# A minibinder for a Deinococcus GIY-YIG nuclease

The target is a GIY-YIG nuclease family protein from Deinococcus.

Target sequence: MTQTQPRVYKNFTPRMGVYVLRCPASDLTLLDLSPHVEGGVNRVRFQLDAGVYPDKDIQRRWTASGPDAFELEVLDELAYDPSKPADHDYSDELTELESLHRERLSLEPRPRNARGLR

Starting binder: QKYLSEKEIKKLAKLIKSAVKKYKEKNYDKDSKEELFKVLDSIEKMLERRGVSPDDFWDEIEDYFKEQ

Predicted complex (target, then binder):
């Protein structure tokens, strides 16, 4: 983050945390972490609605069942720590937050180099 | 450098919307789907080169997709 931000961006203190894609009928639960969770949700929704999501199995499920069968939303947020510098890298804290939710939801740990919803 | 200008965001939104419109007009055919993938991939590579966060981009651009 710079000391000056363009007015064109609507969020210059973004919500950071964990977002989720669920399909309760098929017991599907996938998580991802992001320093800007609303952007992650928006990207995934756009790609799935347009039919161009990179993971073809997830795309097939979305297309077959329709968006109303899924929940795609922010699951939890990580609060900014005022004792840290403004440019603090929250990657470790975000990883820990996602890991806690994976444990709570009885999900496998995030695979070590995996990116995106898992 | 971390952000795109409003002019750049509008231009990219037009490129994406044009590719999506063509995809729909071609009844979701393979060639126009591939074109949409290429547009999205080119944008992602440009964001990476510029050091712009993809999630910041996707949150910002959402409002520009609502136009009629």
């Amino acid at each position: 983050m710079t000391q000056t931000q363009p007015r064109v961006y609507k969020n210059f203190t973004p919500r950071m945390g964990v977002y989720v894609l669920r399909c309760p009928a098929s017991d599907l639960t996938l998580l991802d972490l992001s320093p800007h969770v609303e952007g992650g949700v928006n990207r995934v929704r756009f790609q799935l609605d347009a039919g161009v999501y990179p993971d073809k199995d997830i795309q097939r499920r979305w297309t077959a069942s329709g968006p109303d069968a899924f929940e795609l939303e922010v699951l939890d947020e990580l609060a900014y720590d005022p004792s840290k510098p403004a440019d603090h890298d929250y990657s470790d804290e975000l990883t820990e937050l996602e890991s806690l939710h994976r444990e709570r939801l009885s999900l496998e740990p995030r695979p070590r180099n995996a990116r995106g919803l898992r | 450098q971390k952000y795109l200008s409003e002019k750049e965001i509008k231009k990219l939104a037009k490129l994406i919307k044009s590719a999506v419109k063509k995809y729909k007009e071609k009844n979701y055919d393979k060639d126009s789907k591939e074109e949409l993938f290429k547009v999205l991939d080119s944008i992602e590579k440009m964001l990476e080169r510029r050091g712009v966060s993809p999630d910041d981009f996707w949150d910002e651009i959402e409002d520009y997709f609502k136009e009629q």

None of these binders has been made or assayed, and all structures and binding effects are computed predictions.

## The two ends of the binder

The first round puts leucine in place of the binder's Lys2 and asparagine in place of its Phe65. Lys2, in the opening loop, has no lasting contact with the target, while Phe65, on helix 3, rests against the target's Phe46. The pair is computed to be strongly unfavorable. No reliable binding arrangement emerges, so there are no new contacts to read. Replacing a hydrophobic ring with a small polar amide is a plausible cause, although this round cannot separate the mutations.

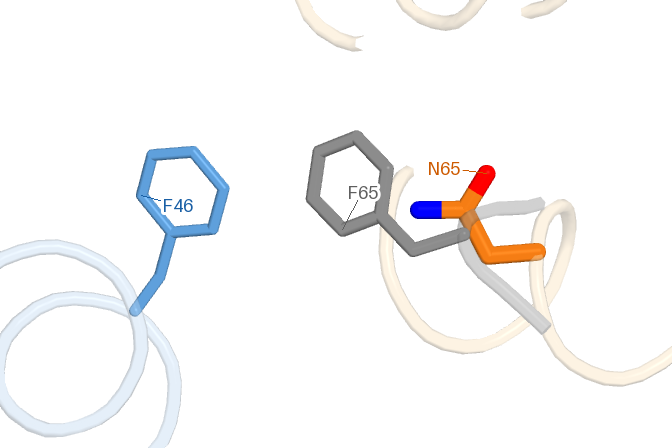
Asparagine in place of Phe65 beside the target's Phe46, with the variant overlaid on the earlier pose, the old side chain gray, the new one orange and the target blue. Here and below, any dashes link polar atoms that lie close in one sampled model; the description keeps to bonds found in a majority of the models.

Round 2 combines threonine in place of Lys2 with leucine in place of Glu6, a helix 1 residue that lies against the target's Val8. Predicted binding is essentially unchanged, and the starting binder remains the working design. Thr2 makes no regular contact, and Leu6 meets Val8 as glutamate did. A more hydrophobic partner for that valine brings no evident gain in this pairing.

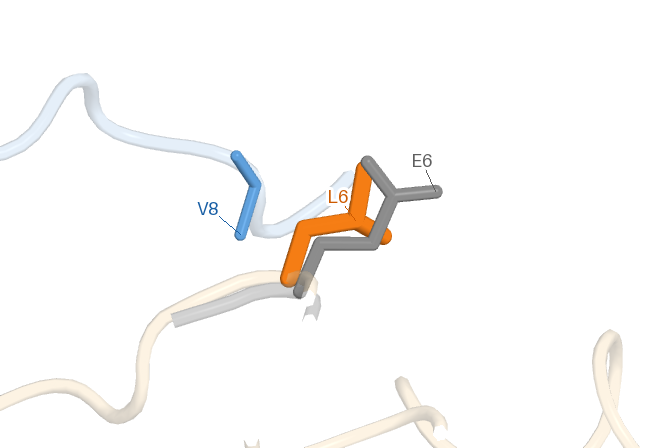
Leucine in place of Glu6, shown with the target's Val8.

## Helix 3 and the target's Arg43, His36 and Tyr9

Round 3 introduces tyrosine in place of Trp58, which spreads over the target's Gly39, Arg43 and Phe46. The mutation is predicted to destabilize the complex and is dropped. Tyr58 still touches Arg43 and Phe46 but not Gly39, and the binder's Asp59 loses its hydrogen bond to the target's Asn42. Glycine leaves an open spot on a helix surface, which the broad indole probably covers better than a single ring can.

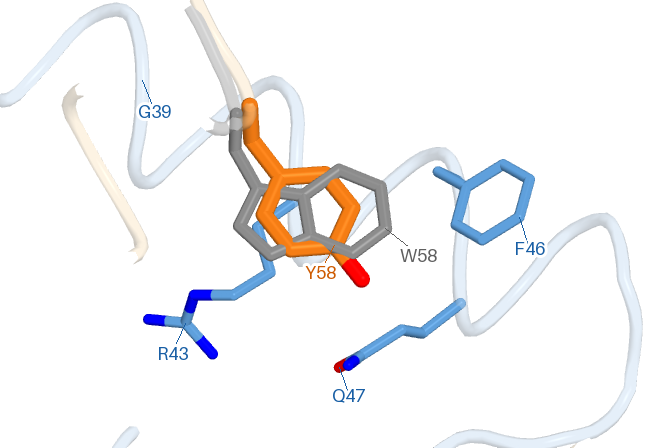
Tyrosine in place of Trp58, with the target's Gly39, Arg43, Phe46 and Gln47.

In round 4, isoleucine takes the place of Asp56, which both leans on the target's His36 and hydrogen-bonds to it. This variant underperforms in silico. Ile56 stays against the histidine, but its hydrocarbon side chain cannot form the bond, and the binder's Asp59 loses both its bond to His36 and its packing there. The cost may therefore come partly from disturbing a neighbor.

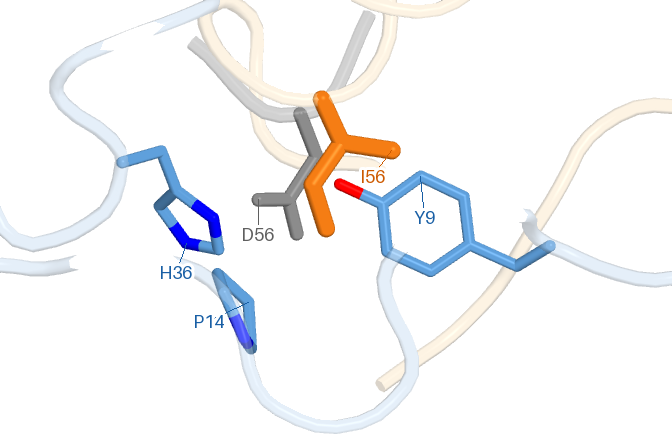
Isoleucine in place of Asp56, with the target's Tyr9, Pro14 and His36.

Round 5 tests lysine in place of Glu60, a residue that sits against the target's Tyr9 and hydrogen-bonds to the backbone of its Lys10. The charge reversal is expected to reduce affinity. Lys60 has no persistent contact, and the binder's Asp59 lets go of His36 and of its backbone bond to Lys10. A carboxylate can accept a hydrogen bond from a backbone amide, which lysine's amine cannot, and a positive charge may also sit poorly near the target's lysine.

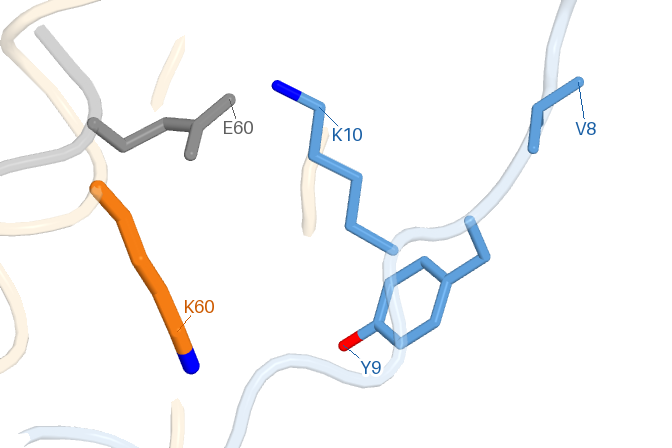
Lysine in place of Glu60, with the target's Val8, Tyr9 and Lys10.

Round 6 pairs tyrosine in place of Trp58 with leucine in place of Glu60, altering the contacts with the target's Gly39, Arg43 and Phe46 and with its Tyr9 and Lys10. The combination is computed to be unfavorable. Tyr58 again misses Gly39, while Leu60 keeps Tyr9 without bonding to Lys10. The binder's Asp59 backbone bond and Asp63 salt bridge to Lys10 also vanish, though its Tyr23 gains a hydrogen bond to the backbone of the target's Ala50. Since Tyr58 is unfavorable alone, leucine's share is uncertain.

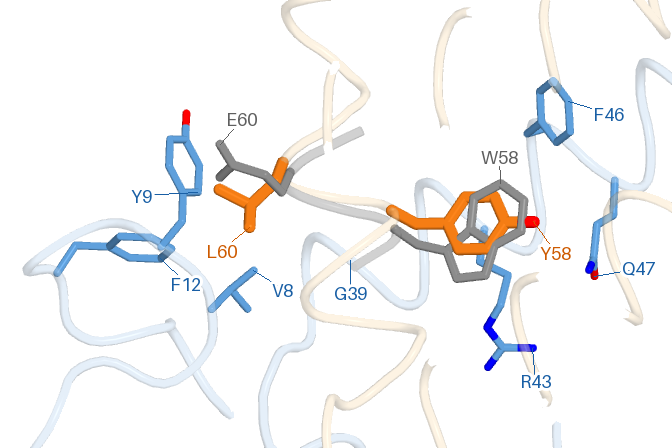
Tyrosine in place of Trp58 and leucine in place of Glu60, with target residues including Tyr9, Gly39, Arg43 and Phe46.

Round 7 places threonine at the site of Asp56, the hydrogen-bonding partner of the target's His36. The result is a predicted destabilization of the complex. Thr56 nevertheless touches the histidine and bonds to it through both side chain and backbone. The bond from binder Tyr23 to target Ala50 reappears, while that from binder Asp59 to target Asn42 is lost. These contacts offer no clear explanation, but threonine, like isoleucine, branches at its beta carbon and may fit the helix poorly.

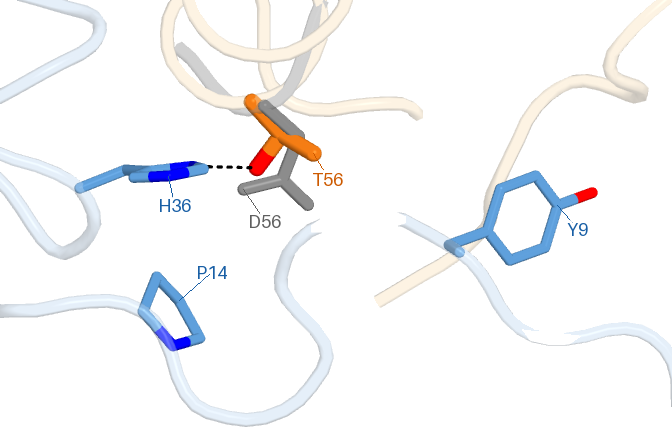
Threonine in place of Asp56, with the target's Tyr9, Pro14 and His36.

Round 8 tries tyrosine in place of Glu60, between the target's Tyr9 and the Lys10 backbone that the glutamate contacts. Affinity is expected to fall, so the working design is still the starting binder. Tyr60 lies against Tyr9 but makes no bond to Lys10. As with leucine, hydrophobic contact alone seems not to replace what the carboxylate offers.

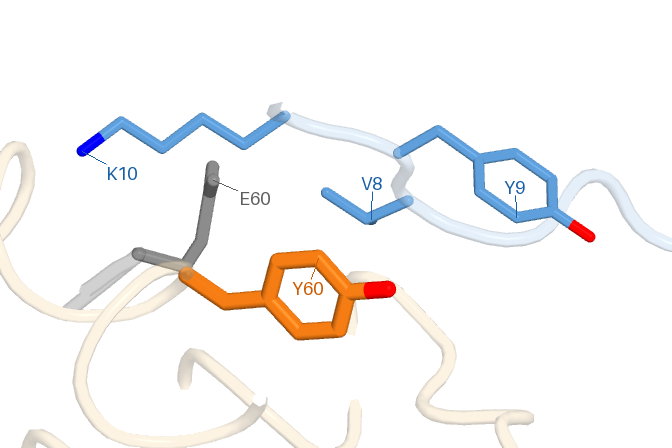
Tyrosine in place of Glu60, with the target's Val8, Tyr9 and Lys10.

## The start of helix 3 and its neighbors

Round 9 installs glutamate in place of Pro54, which sits at the start of helix 3 without regularly touching the target. The variant outperforms in silico and becomes the working design. The binder shifts on the target, and Glu54 settles against the target's Arg43. A negative charge near arginine is plausibly helpful, although the modelled contact is packing rather than a salt bridge. Removing the rigid proline may also help the helix reposition.

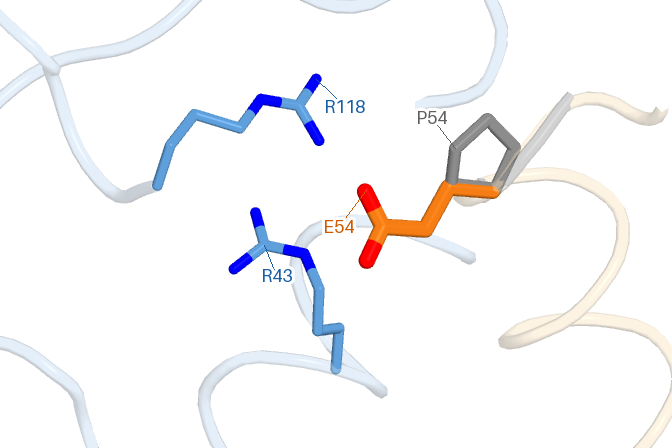
Glutamate in place of Pro54, with the target's Arg43 and Arg118.

Round 10 brings asparagine in place of Asp56, which in the new working design still hydrogen-bonds to the target's His36. This is computed to be unfavorable. The binder moves again, Asn56 touches His36 without bonding, and the binder's Asp59 comes against the target's Gly39. Asparagine has nearly the shape of aspartate, so the loss of charge or of the bond may be costly for a side chain this short.

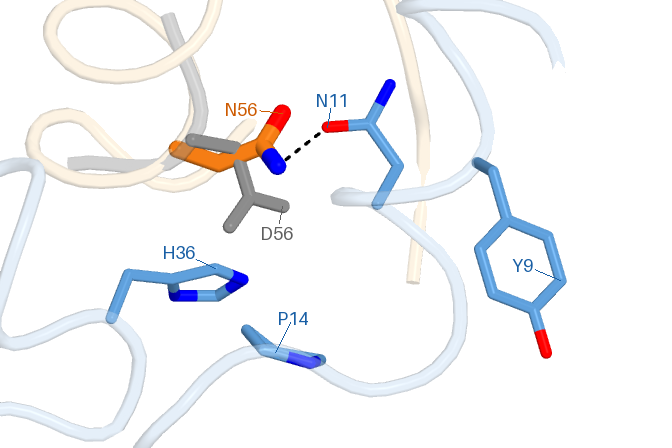
Asparagine in place of Asp56, with the target's Tyr9, Asn11, Pro14 and His36.

Round 11 has two mutations: arginine in place of Lys14, a helix 1 residue with no stable target contact, and glutamine in place of Asp56, the partner of His36. Together they are expected to enhance affinity, and both enter the working design. Arg14 remains out of contact, and Gln56 rests on His36 without a hydrogen bond, so that bond is evidently dispensable. As the binder shifts, its Asp55 gains contact with the target's Gly40 and its Asp59 with Gly39. The longer, unbranched glutamine may allow better seating, but neither mutation is tested alone.

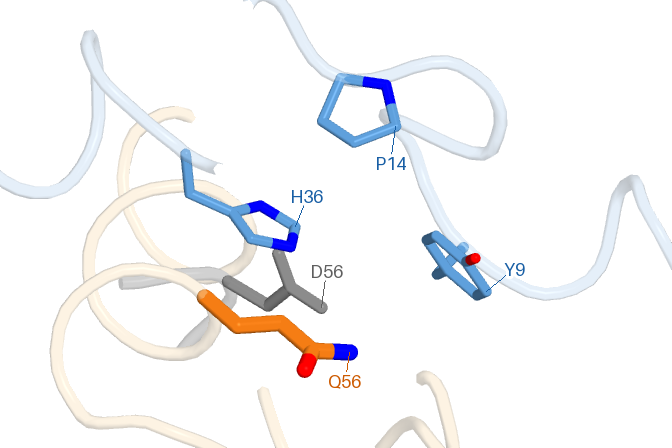
Glutamine in place of Asp56, with the target's Tyr9, Pro14 and His36.

Round 12 couples glutamate in place of the binder's Lys11, on helix 1 and out of regular contact, with lysine in place of Glu60, which now simply lies against the target's Tyr9. The pair is predicted to destabilize the complex and is discarded. Glu11 finds no partner, Lys60 only grazes Tyr9, and the binder's Asp59 loses its bond to His36. The resemblance to round 5 points toward Lys60, though Glu11 may contribute. With no backbone bond left to lose, charge or packing is the likelier issue.

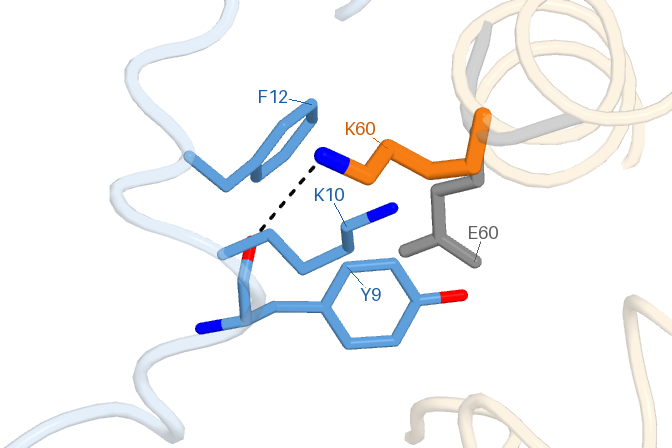
Lysine in place of Glu60, with the target's Tyr9, Lys10 and Phe12.

Round 13 sets methionine in place of Glu54, which rests against the target's Arg43. The methionine variant underperforms in silico and is set aside. Met54 touches the same arginine, so contact alone does not account for the difference. This supports the inference that glutamate's negative charge matters here.

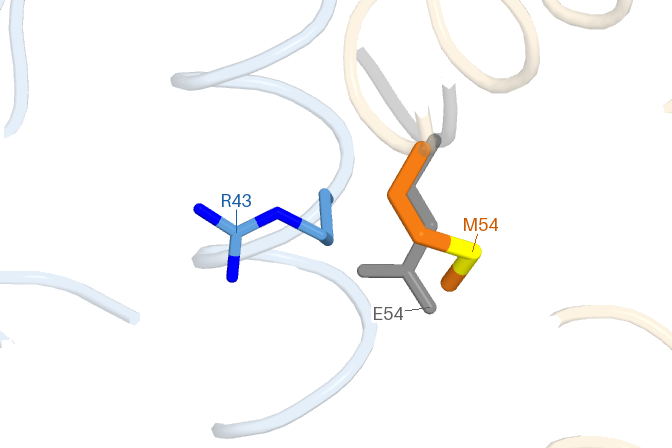
Methionine in place of Glu54, with the target's Arg43.

Round 14 puts threonine in place of Asp55, which hydrogen-bonds to the target's Ser34, covers Gly39 and Gly40, and forms a salt bridge with Arg43. The mutation is expected to reduce affinity, and aspartate stays. Thr55 keeps the Ser34 bond and lies against Ser34, His36 and both glycines, but cannot make a salt bridge. The binder's Glu54 takes over that pairing with Arg43, while its Asp59 loses the bond to His36. Added packing apparently does not repay the loss of a well-placed charge.

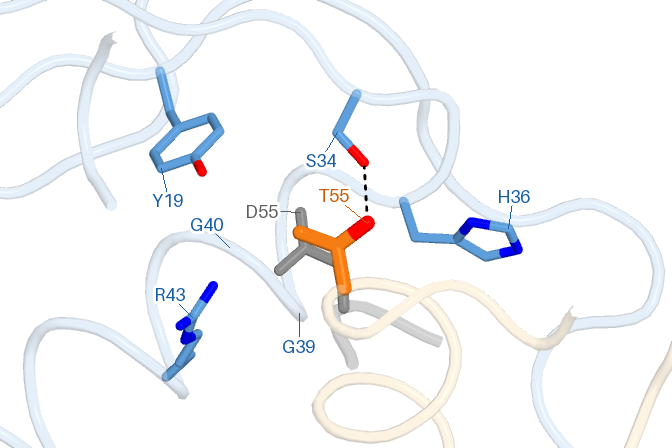
Threonine in place of Asp55, with target residues including Ser34, His36, Gly39, Gly40 and Arg43.

## Around the target's Phe46 and Val52

Round 15 substitutes methionine for Phe65, the helix 3 residue that meets the target's Phe46. The mutation is predicted to stabilize the complex and joins the working design. Met65 touches the same ring, so the contacts do not reveal the source of the gain. A flexible, sulfur-containing side chain may fit the aromatic surface more closely while remaining hydrophobic.

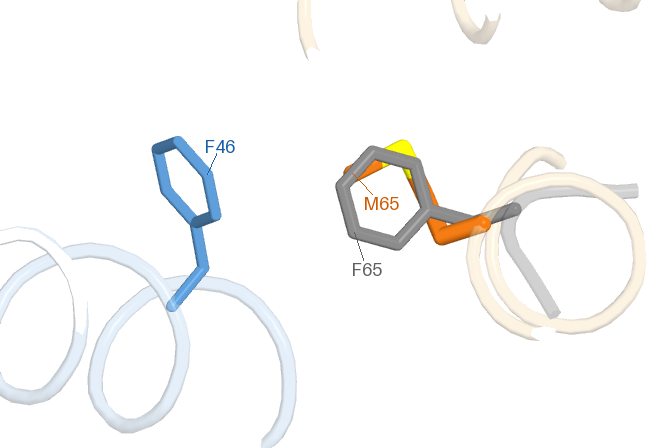
Methionine in place of Phe65, with the target's Phe46.

Round 16 examines asparagine in place of Lys26, a helix 1 residue with no sustained target contact. The computed effect is about neutral, and lysine is retained. Asn26 makes no regular contact either, as expected for a position away from the interface.

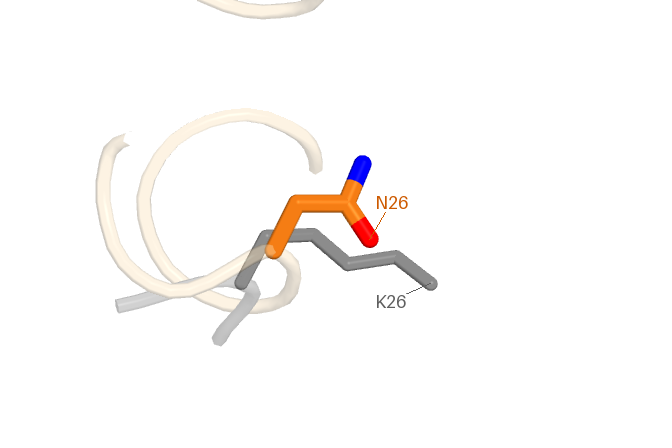
Asparagine in place of Lys26, with no target residue near enough to be drawn.

In round 17, aspartate takes the place of Leu36, on helix 2, which only brushes the target's Ala50 and Val52. Affinity is expected to drop sharply, and the mutation is rejected. Asp36 retains a faint contact with Val52, and the binder's Asp55 loses a salt bridge that the working design makes with the target's Arg118. Such light contact hardly explains so large an effect. Leucine may support the binder's own helical core, where a charge would be costly.

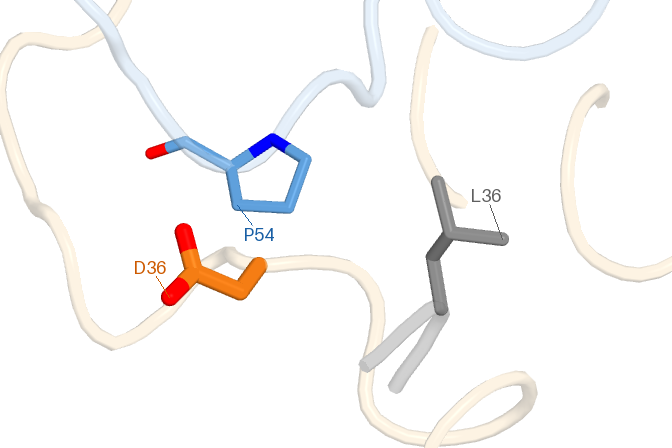
Aspartate in place of Leu36, with the target's Pro54 and the old binder overlaid on the new pose.

Round 18 puts asparagine in place of Met65, which lies against the target's Phe46. The variant underperforms in silico by a wide margin, and methionine is kept. Asn65 no longer holds contact with the target, and the salt bridge from binder Asp55 to target Arg118 is lost. Asparagine is probably too short and polar to cover Phe46, which suggests it could also account for the outcome of round 1.

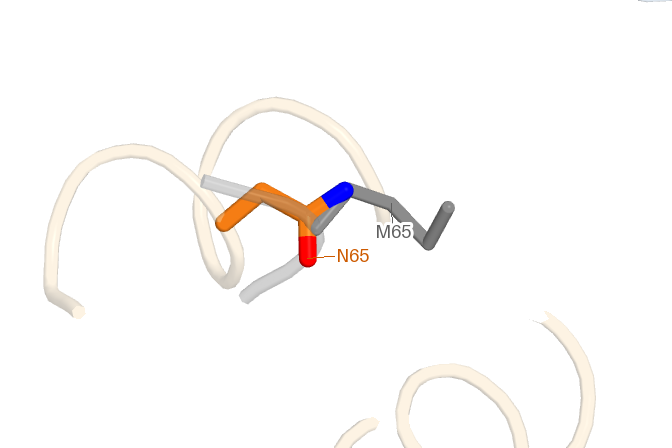
Asparagine in place of Met65, with the old binder overlaid on the new pose and no target residue near enough to be drawn.

## What the target asks of a binder

The best design overall is the one from round 15, carrying Arg14, Glu54, Gln56 and Met65. It far outperforms the starting binder in silico, and its interface is predicted with confidence.

Final binder: QKYLSEKEIKKLARLIKSAVKKYKEKNYDKDSKEELFKVLDSIEKMLERRGVSEDQFWDEIEDYMKEQ

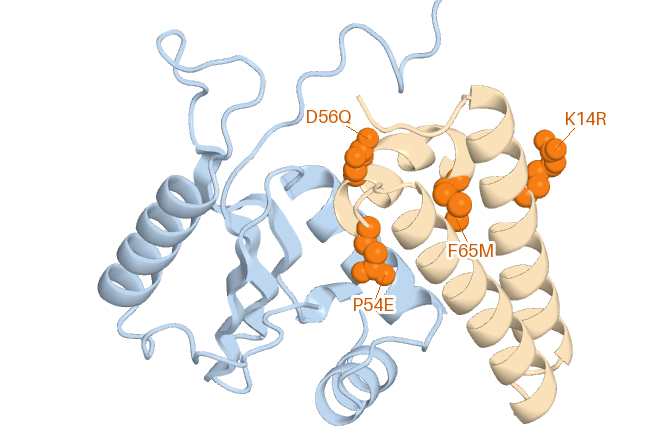
The whole final complex, with the target pale blue, the binder pale orange and the side chains that differ from the start as orange spheres.

The predictions favor a hydrophobic cluster around the target's Phe46, supplied by the binder's Ile16, Val20, Leu40, Trp58 and Met65. Position 58 does better with tryptophan, which also covers Gly39 and Arg43, than with tyrosine. Position 65 suits methionine best among the residues tried, followed by phenylalanine. The binder's Phe37 against the target's Val52 and its Tyr3 against Tyr9 extend the interface, though neither is varied.

They also favor acidic residues at the start of helix 3. The binder's Asp55 bonds to the target's Ser34 and pairs with Arg43 and Arg118, and glutamate is preferred at 54, although it has no steady contact in the final model. Glutamine at 56 is favored beside the target's His36, with the caveat that it arrives together with Arg14. Farther along, the binder's Asp59 meets the target's Gly39, Glu62 meets Asn42, and Asp63 pairs with Arg7. Glutamate remains the preferred residue at 60, despite also lacking a steady final contact.

The predictions argue most strongly against asparagine at 65 and aspartate at 36. They also disfavor isoleucine, threonine or asparagine at 56, lysine or tyrosine at 60, and trading the charge at 54 or 55 for a neutral side chain that merely touches the target.